Target, a phosphoesterase from Bacillota: MAEIKIGILSDTHISKDNYKIDELLKKYFNDVDLVIHAGDYKSSKVIEAIKKHKNFVGVYGNNDGNAVKELVREKEIIKLNGYRIGIYHGHGEGKTTIDKAYEIFKEDKVDIIIFGHSHIPIIKTMNKTLMLNPGSPTSKRKERWYSVIILELDKNCVNAQIKFFNNI

Starting minibinder: MTLEEKVEFFKELLKKYPNVKIEFSKTVDDIDGDDKEITYDLRFTLHPTSKKLLPDFYPEIFLDEDGNPTFYFYIEEEKQ

Here is the predicted structure of the unmutated complex.
Amino acid sequence: MAEIKIGILSDTHISKDNYKIDELLKKYFNDVDLVIHAGDYKSSKVIEAIKKHKNFVGVYGNNDGNAVKELVREKEIIKLNGYRIGIYHGHGEGKTTIDKAYEIFKEDKVDIIIFGHSHIPIIKTMNKTLMLNPGSPTSKRKERWYSVIILELDKNCVNAQIKFFNNI
Amino acid sequence: MTLEEKVEFFKELLKKYPNVKIEFSKTVDDIDGDDKEITYDLRFTLHPTSKKLLPDFYPEIFLDEDGNPTFYFYIEEEKQ
Repeated sequence: MAEIKIGILSDTHISKDNYKIDELLKKYFNDVDLVIHAGDYKSSKVIEAIKKHKNFVGVYGNNDGNAVKELVREKEIIKLNGYRIGIYHGHGEGKTTIDKAYEIFKEDKVDIIIFGHSHIPIIKTMNKTLMLNPGSPTSKRKERWYSVIILELDKNCVNAQIKFFNNI
Repeated sequence: MTLEEKVEFFKELLKKYPNVKIEFSKTVDDIDGDDKEITYDLRFTLHPTSKKLLPDFYPEIFLDEDGNPTFYFYIEEEKQ
């Protein structure tokens, strides 16, 4: 199996103008084979902008309207290079964002879970499941850094990286 | 301890765990005027050596309470 390189982003929250997506793709996702968006786009034009240049998989988040919900589902499981990857925004009531993302797939035996919602980037392992939150490339709150994740899958290894940046 | 120093320390520690690697790079690009573009890349690699085992140590990569990129190693304590 050939190596697959995946650009992961979430919580872009772009309503009007998607020129930032084009810049982000060129600067940070130039080499990726696939882009995964974990929700809160906010405009479906974010999806259109990504699809112009890259293969795309996405889920919707709690701030997405009907135009986005017609293009993506709330939850996805995909297989790439023998890895099962769950994708869920992490919204909803109760537990922490990461716990909600973990729990929704607990019966599905996934290897990797990609989520968002909190705008807080993290890579960590929970019960042998790799948990990936890319943060946001365009919307930071108190944090000093925007972020995305690059995930590389080979039959022999998983490589995960957070890119933190102060400007696109 | 700077992030660079922390990474170098853990690279030495991780030599005995060949199925886990951690890497760091910093890129500074000067664009138009006085502002600098800064990118930090904090990366780990998991290399499963067999279907039986994952590494005992997992890096956790995150922003600390001051908003600075950092990492920590988490030890999985699953014993019978």

All structures and binding changes described here were predicted by computation, not observed in experiments.

## Variant 1

P69→L replaced a proline in the binder's fourth strand that lay against target W145 and F164. With this mutation, predicted binding weakened greatly. No reliable pose emerged, and the starting design remained the parent sequence. The compact proline ring may have fitted this aromatic surface as leucine could not.

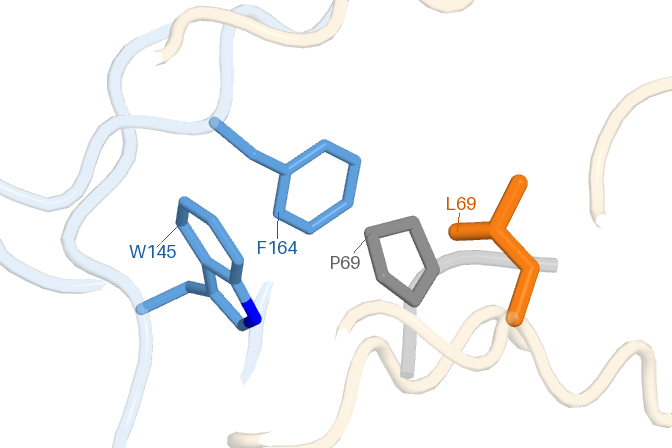
P69→L beside target W145 and F164, with the old side chain gray, the new one orange and target residues blue. These views use one predicted model apiece and draw its polar contacts as dashes; a bond that most other predictions lack is treated as absent in the text.

## Variant 2

L42→K + R43→Y + E60→K altered the second and third strands. L42 had paired its backbone with target I162, R43 had hydrogen-bonded to target N159 and Q161, and E60 had touched target I122 and K124. The predicted interaction suffered badly. No dependable pose was found, and no single mutation could be blamed.

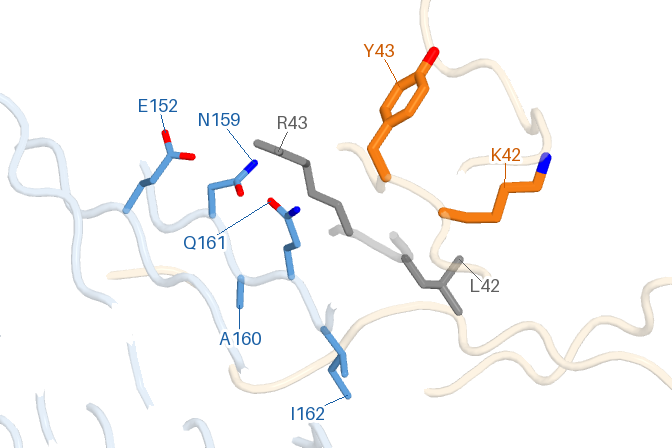
R43→Y and L42→K, overlaid on the earlier pose, with target N159, Q161 and I162.

## Variant 3

I61→L changed a third-strand residue that paired with the backbone of target I123 and nestled among I123, I162 and F164. The likely result was no change in binding, and the parent sequence stayed. Leucine kept everything but the F164 contact, suggesting some tolerance for hydrophobic shape here.

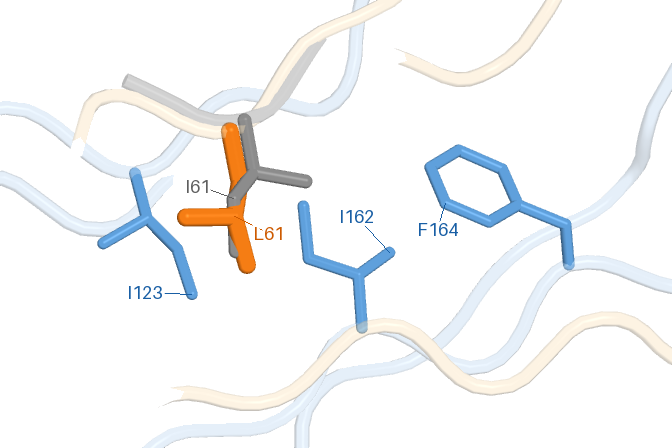
I61→L among target I123, I162 and F164.

## Variant 4

In F44→L + P69→Y + E76→W, F44 had rested on target I123 and A160, P69 on target W145 and F164, and E76 had grazed target K128. The binder was predicted to engage far less readily. It had no trustworthy pose; a larger residue at 69 was again a suspect, though not isolated.

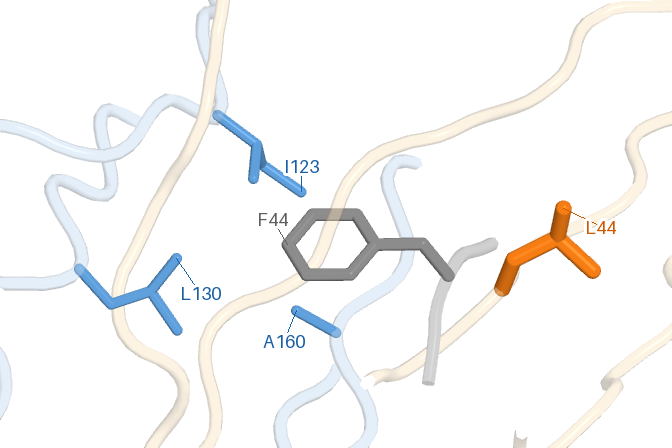
F44→L, overlaid on the earlier pose, with target I123, L130 and A160.

## Variant 5

E60→K, now alone, reversed a charge beside target I122 and K124. The variant was predicted to lower affinity. K60 made no lasting contact, and the binder's hydrogen bonds to target N166 disappeared. Repulsion from target K124 was a plausible cause.

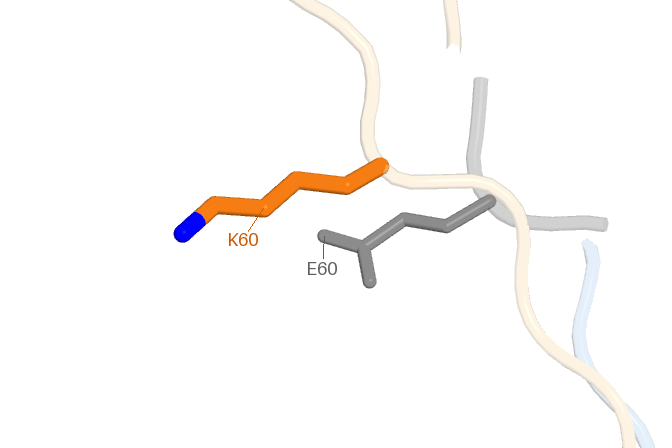
E60→K, with the old binder overlaid on the new pose.

## Variant 6

L54→W enlarged a loop residue that touched target K128. It raised predicted affinity, and this variant became the parent sequence. W54 hydrogen-bonded to the backbone of target K128 and spread over K128, T129 and L130. The indole probably helped by offering both a broad nonpolar face and a hydrogen-bond donor.

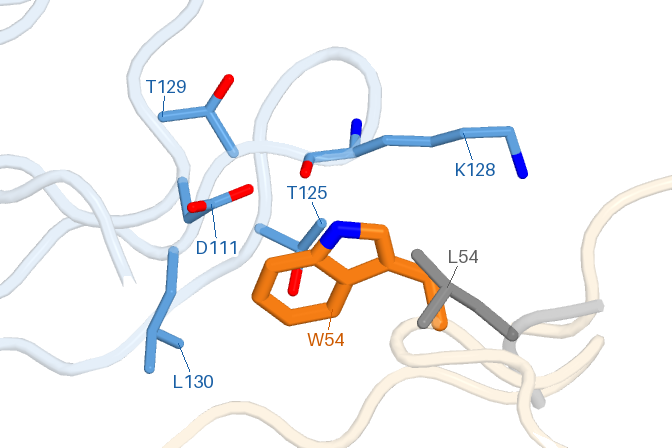
L54→W near target K128, T129 and L130.

## Variant 7

I61→T + E76→K + K79→R changed the isoleucine anchored at target I123, I162 and F164, a glutamate skimming target K128, and a lysine without a lasting contact. With these mutations, modelled binding weakened sharply. None of the new residues held the target. Small, polar threonine probably suited the hydrophobic site less well than leucine had, although it was not tested alone.

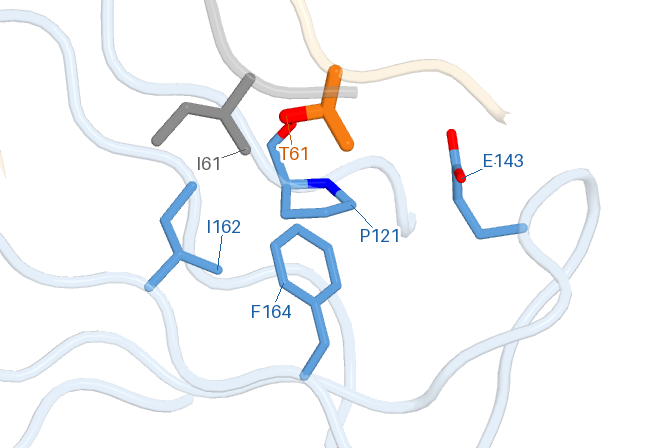
I61→T, with the old binder overlaid on the new pose, near target I162 and F164.

## Variant 8

In Y40→F + D66→N + G67→S, second-strand Y40 had covered target W145 and F164, D66 had brushed target R144, and the G67 backbone had bonded to target W145. The predicted interaction suffered. Those contacts nevertheless survived, and S67 added a hydrogen bond to the backbone of target R144, so the contacts did not explain the decline.

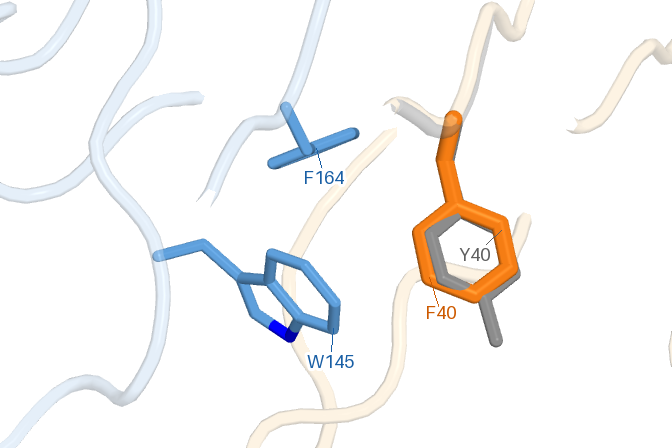
Y40→F beside target W145 and F164.

## Variant 9

Y40→E + L53→K + L63→A replaced the same tyrosine, a loop leucine with no lasting contact, and a third-strand leucine lying against target P121, E143 and F164. The likely result was much worse binding. E40 kept only its backbone pairing, and A63 lost contact. A new salt bridge from K53 to target D111 apparently could not offset the lost hydrophobic cover.

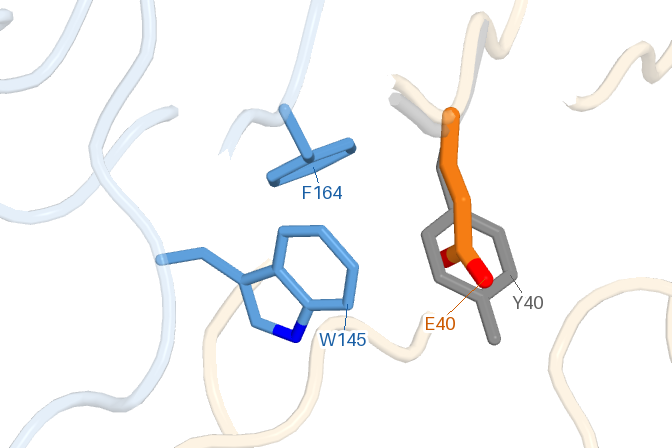
Y40→E beside target W145 and F164.

## Variant 10

In Y40→M + D41→Q + K79→E, Y40 had paired with the backbone of target F164 and covered F164 and W145. D41 had hydrogen-bonded to target Q161 and formed a salt bridge with target K163, while K79 had no lasting contact. The binder was now predicted to engage far more readily, and this became the parent sequence.

The second strand had slid along the target by two residues. M40 paired with target I162 while still touching F164, and binder I38 took over the F164 pairing. Q41 hydrogen-bonded to target N159 and Q161, and E79 stayed free. The new register may have matched the side chains better, but no mutation could be credited alone.

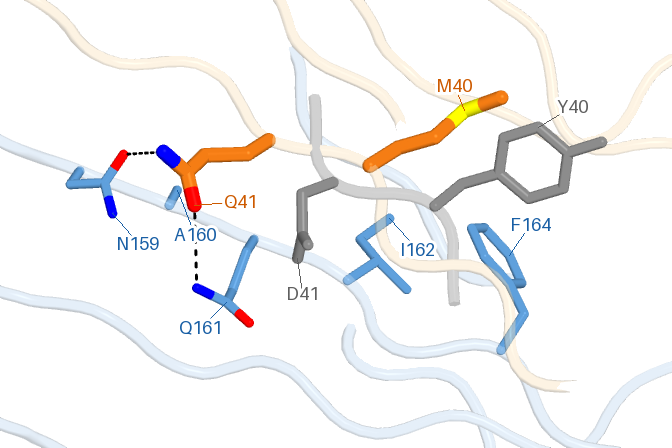
Y40→M and D41→Q, with the old binder overlaid on the new pose, along target N159, Q161, I162 and F164.

## Variant 11

Q41→T + Y58→T + F62→G shrank three strand residues. Q41 had bonded to target N159 and Q161, Y58 had leaned on target T125, and F62 on target I122. The variant was predicted to lower affinity greatly. T58 gained a hydrogen bond to target T125, but T41 merely touched Q161 and G62 lost I122. Reduced packing and a more flexible strand may both have contributed.

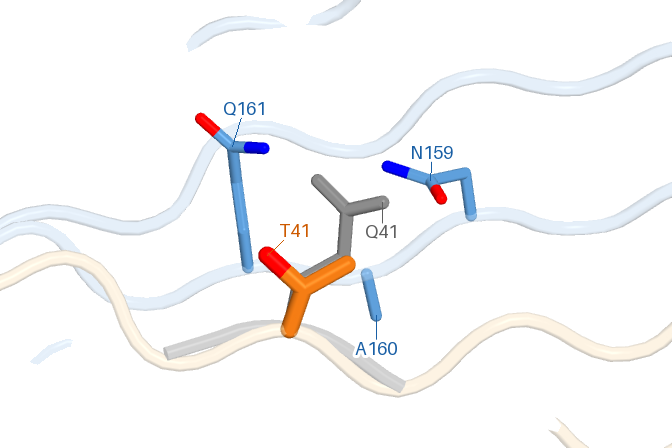
Q41→T near target N159 and Q161.

## Variant 12

I38→Y changed the second-strand residue now lying against target W145 and F164. It lowered predicted affinity markedly. Tyrosine kept those contacts, but others lapsed, including that of binder F44 with target T125. The larger ring may have disturbed how the strand sat.

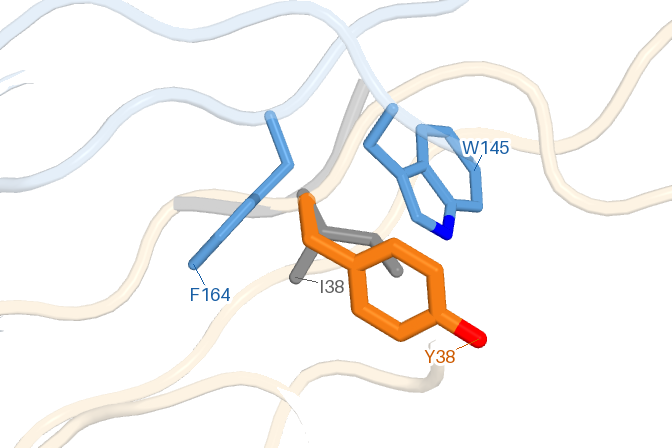
I38→Y beside target W145 and F164.

## Variant 13

L63→N placed an amide where leucine had met target P121, E143 and F164. With this mutation, predicted binding weakened greatly. N63 left those residues to touch target R144 and hydrogen-bond to W145. Together with the earlier alanine, this suggested that the site needed a sizeable nonpolar side chain.

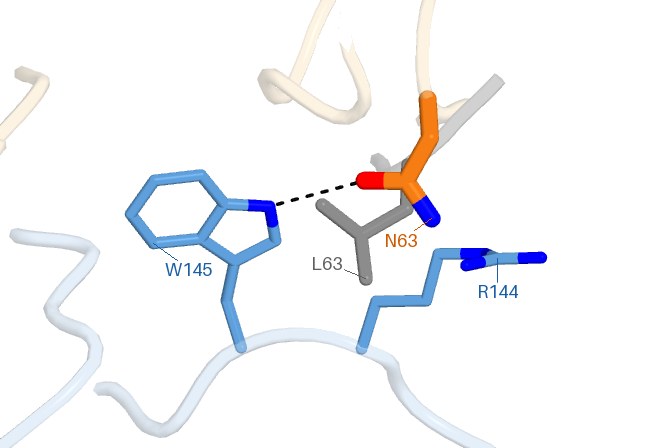
L63→N, with the old binder overlaid on the new pose, near target R144 and W145.

## Variant 14

T39→E replaced a second-strand threonine that touched target Q161 and hydrogen-bonded to K163. The modelled interaction suffered severely. E39 bonded to target Y28 instead, and binder I38 paired with target N166 again. The strand appeared to have slipped back to its earlier register, which threonine may have helped to prevent.

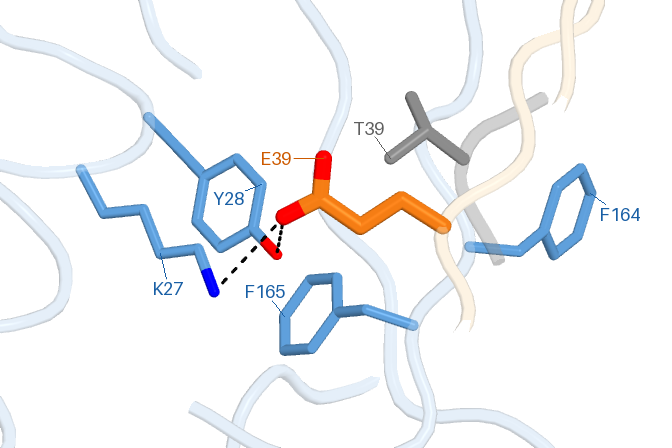
T39→E, with the old binder overlaid on the new pose, near target K27 and Y28.

## Variant 15

R43→S shortened a second-strand side chain that lay along target C157 and N159. The likely result was worse binding. S43 touched target Q161, and binder I38 again returned to target N166. Arginine's long side chain had probably helped hold the newer register.

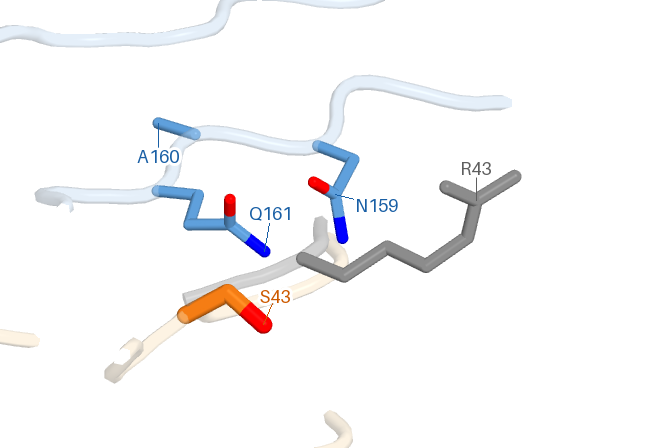
R43→S, with the old binder overlaid on the new pose, near target N159 and Q161.

## Variant 16

Q41→T, now alone, replaced the glutamine bonded to target N159 and Q161. The binder was predicted to engage less readily. Threonine kept a hydrogen bond to Q161 but seemed too short to reach N159. The decline was smaller than in variant 11, implying that the mutations at 58 and 62 had together added to that loss.

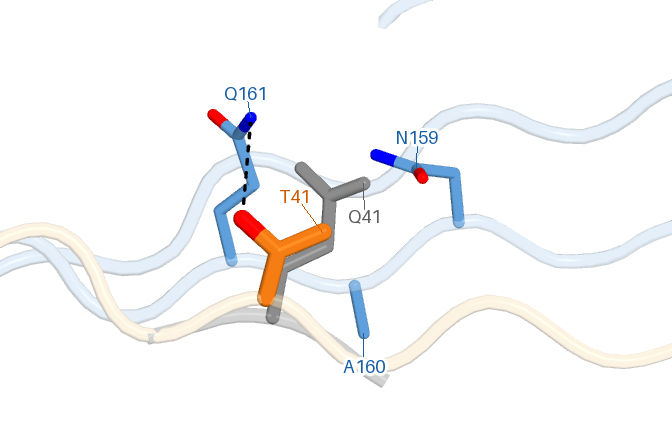
Q41→T near target N159 and Q161.

## Variant 17

L3→I changed a residue in the binder's first helix with no lasting target contact. The variant was predicted to lower affinity greatly. I3 also stayed clear of the target, yet binder F44 and F57 lost target T125. Direct contacts gave no explanation; beta-branched isoleucine may have unsettled the helix or its packing.

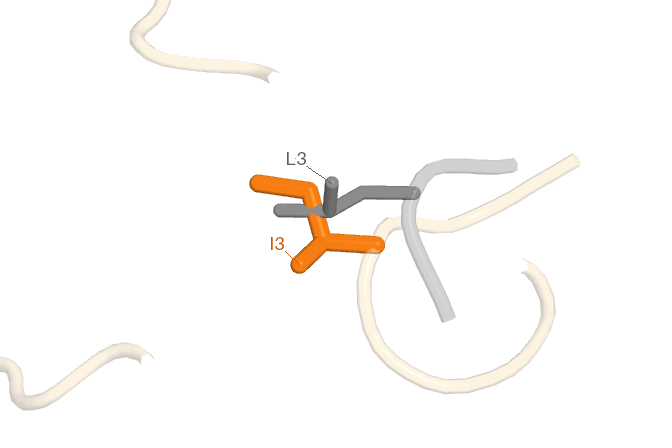
L3→I in the binder.

## Variant 18

F57→R altered a third-strand residue whose backbone hydrogen-bonded to target T125. It lowered predicted affinity sharply. R57 only grazed T125, and binder L46 lost target Y83 and N156. The phenyl ring may have supported the binder's own fold around these contacts.

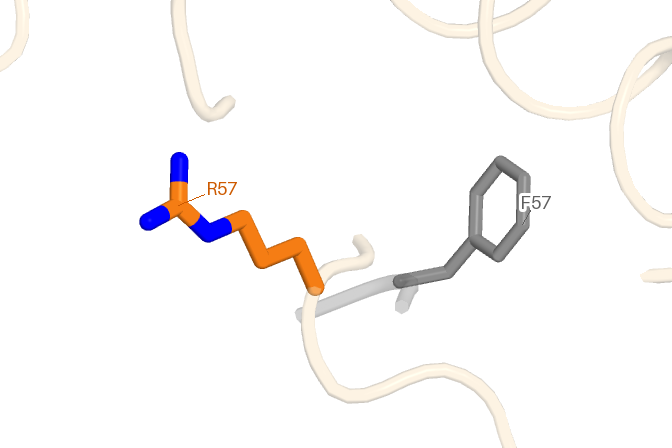
F57→R in the binder.

## What the predictions favored

The best design was variant 10, carrying Y40→M + D41→Q + L54→W + K79→E, and it was predicted to bind far better than the starting design.

Final sequence: MTLEEKVEFFKELLKKYPNVKIEFSKTVDDIDGDDKEITMQLRFTLHPTSKKLWPDFYPEIFLDEDGNPTFYFYIEEEEQ

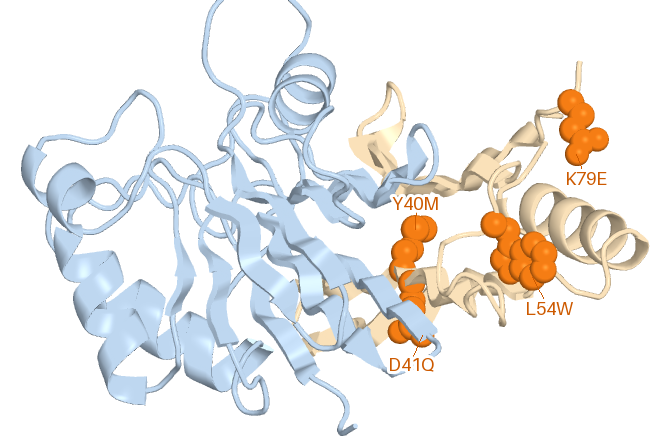
The final complex, with the target pale blue, the binder pale orange and the mutated side chains as orange spheres.

The predictions favored a binder that paired its strands with the target's. Binder I38, M40, L42, F44 and L46 made backbone hydrogen bonds with target F164, I162, A160, V158 and N156, respectively, and binder I61 with target I123.

Around target W145 and F164, they favored well-fitted nonpolar side chains: isoleucine at binder position 38, leucine at 63, proline at 69, and isoleucine or, in the earlier register, leucine at 61. Binder T39, Q41 and R43 suited the largely polar row of target K163, Q161, N159 and C157, and E60 complemented target K124. Tryptophan at 54 helped in the earlier register, but kept no lasting contact after the shift.

The changes to avoid were extra bulk at binder positions 38 and 69, small or polar residues at 61 and 63, shorter ones at 41 and 43, glutamate at 39 and lysine at 60. The predictions also favored keeping binder L3 and F57, whose contribution may have been structural.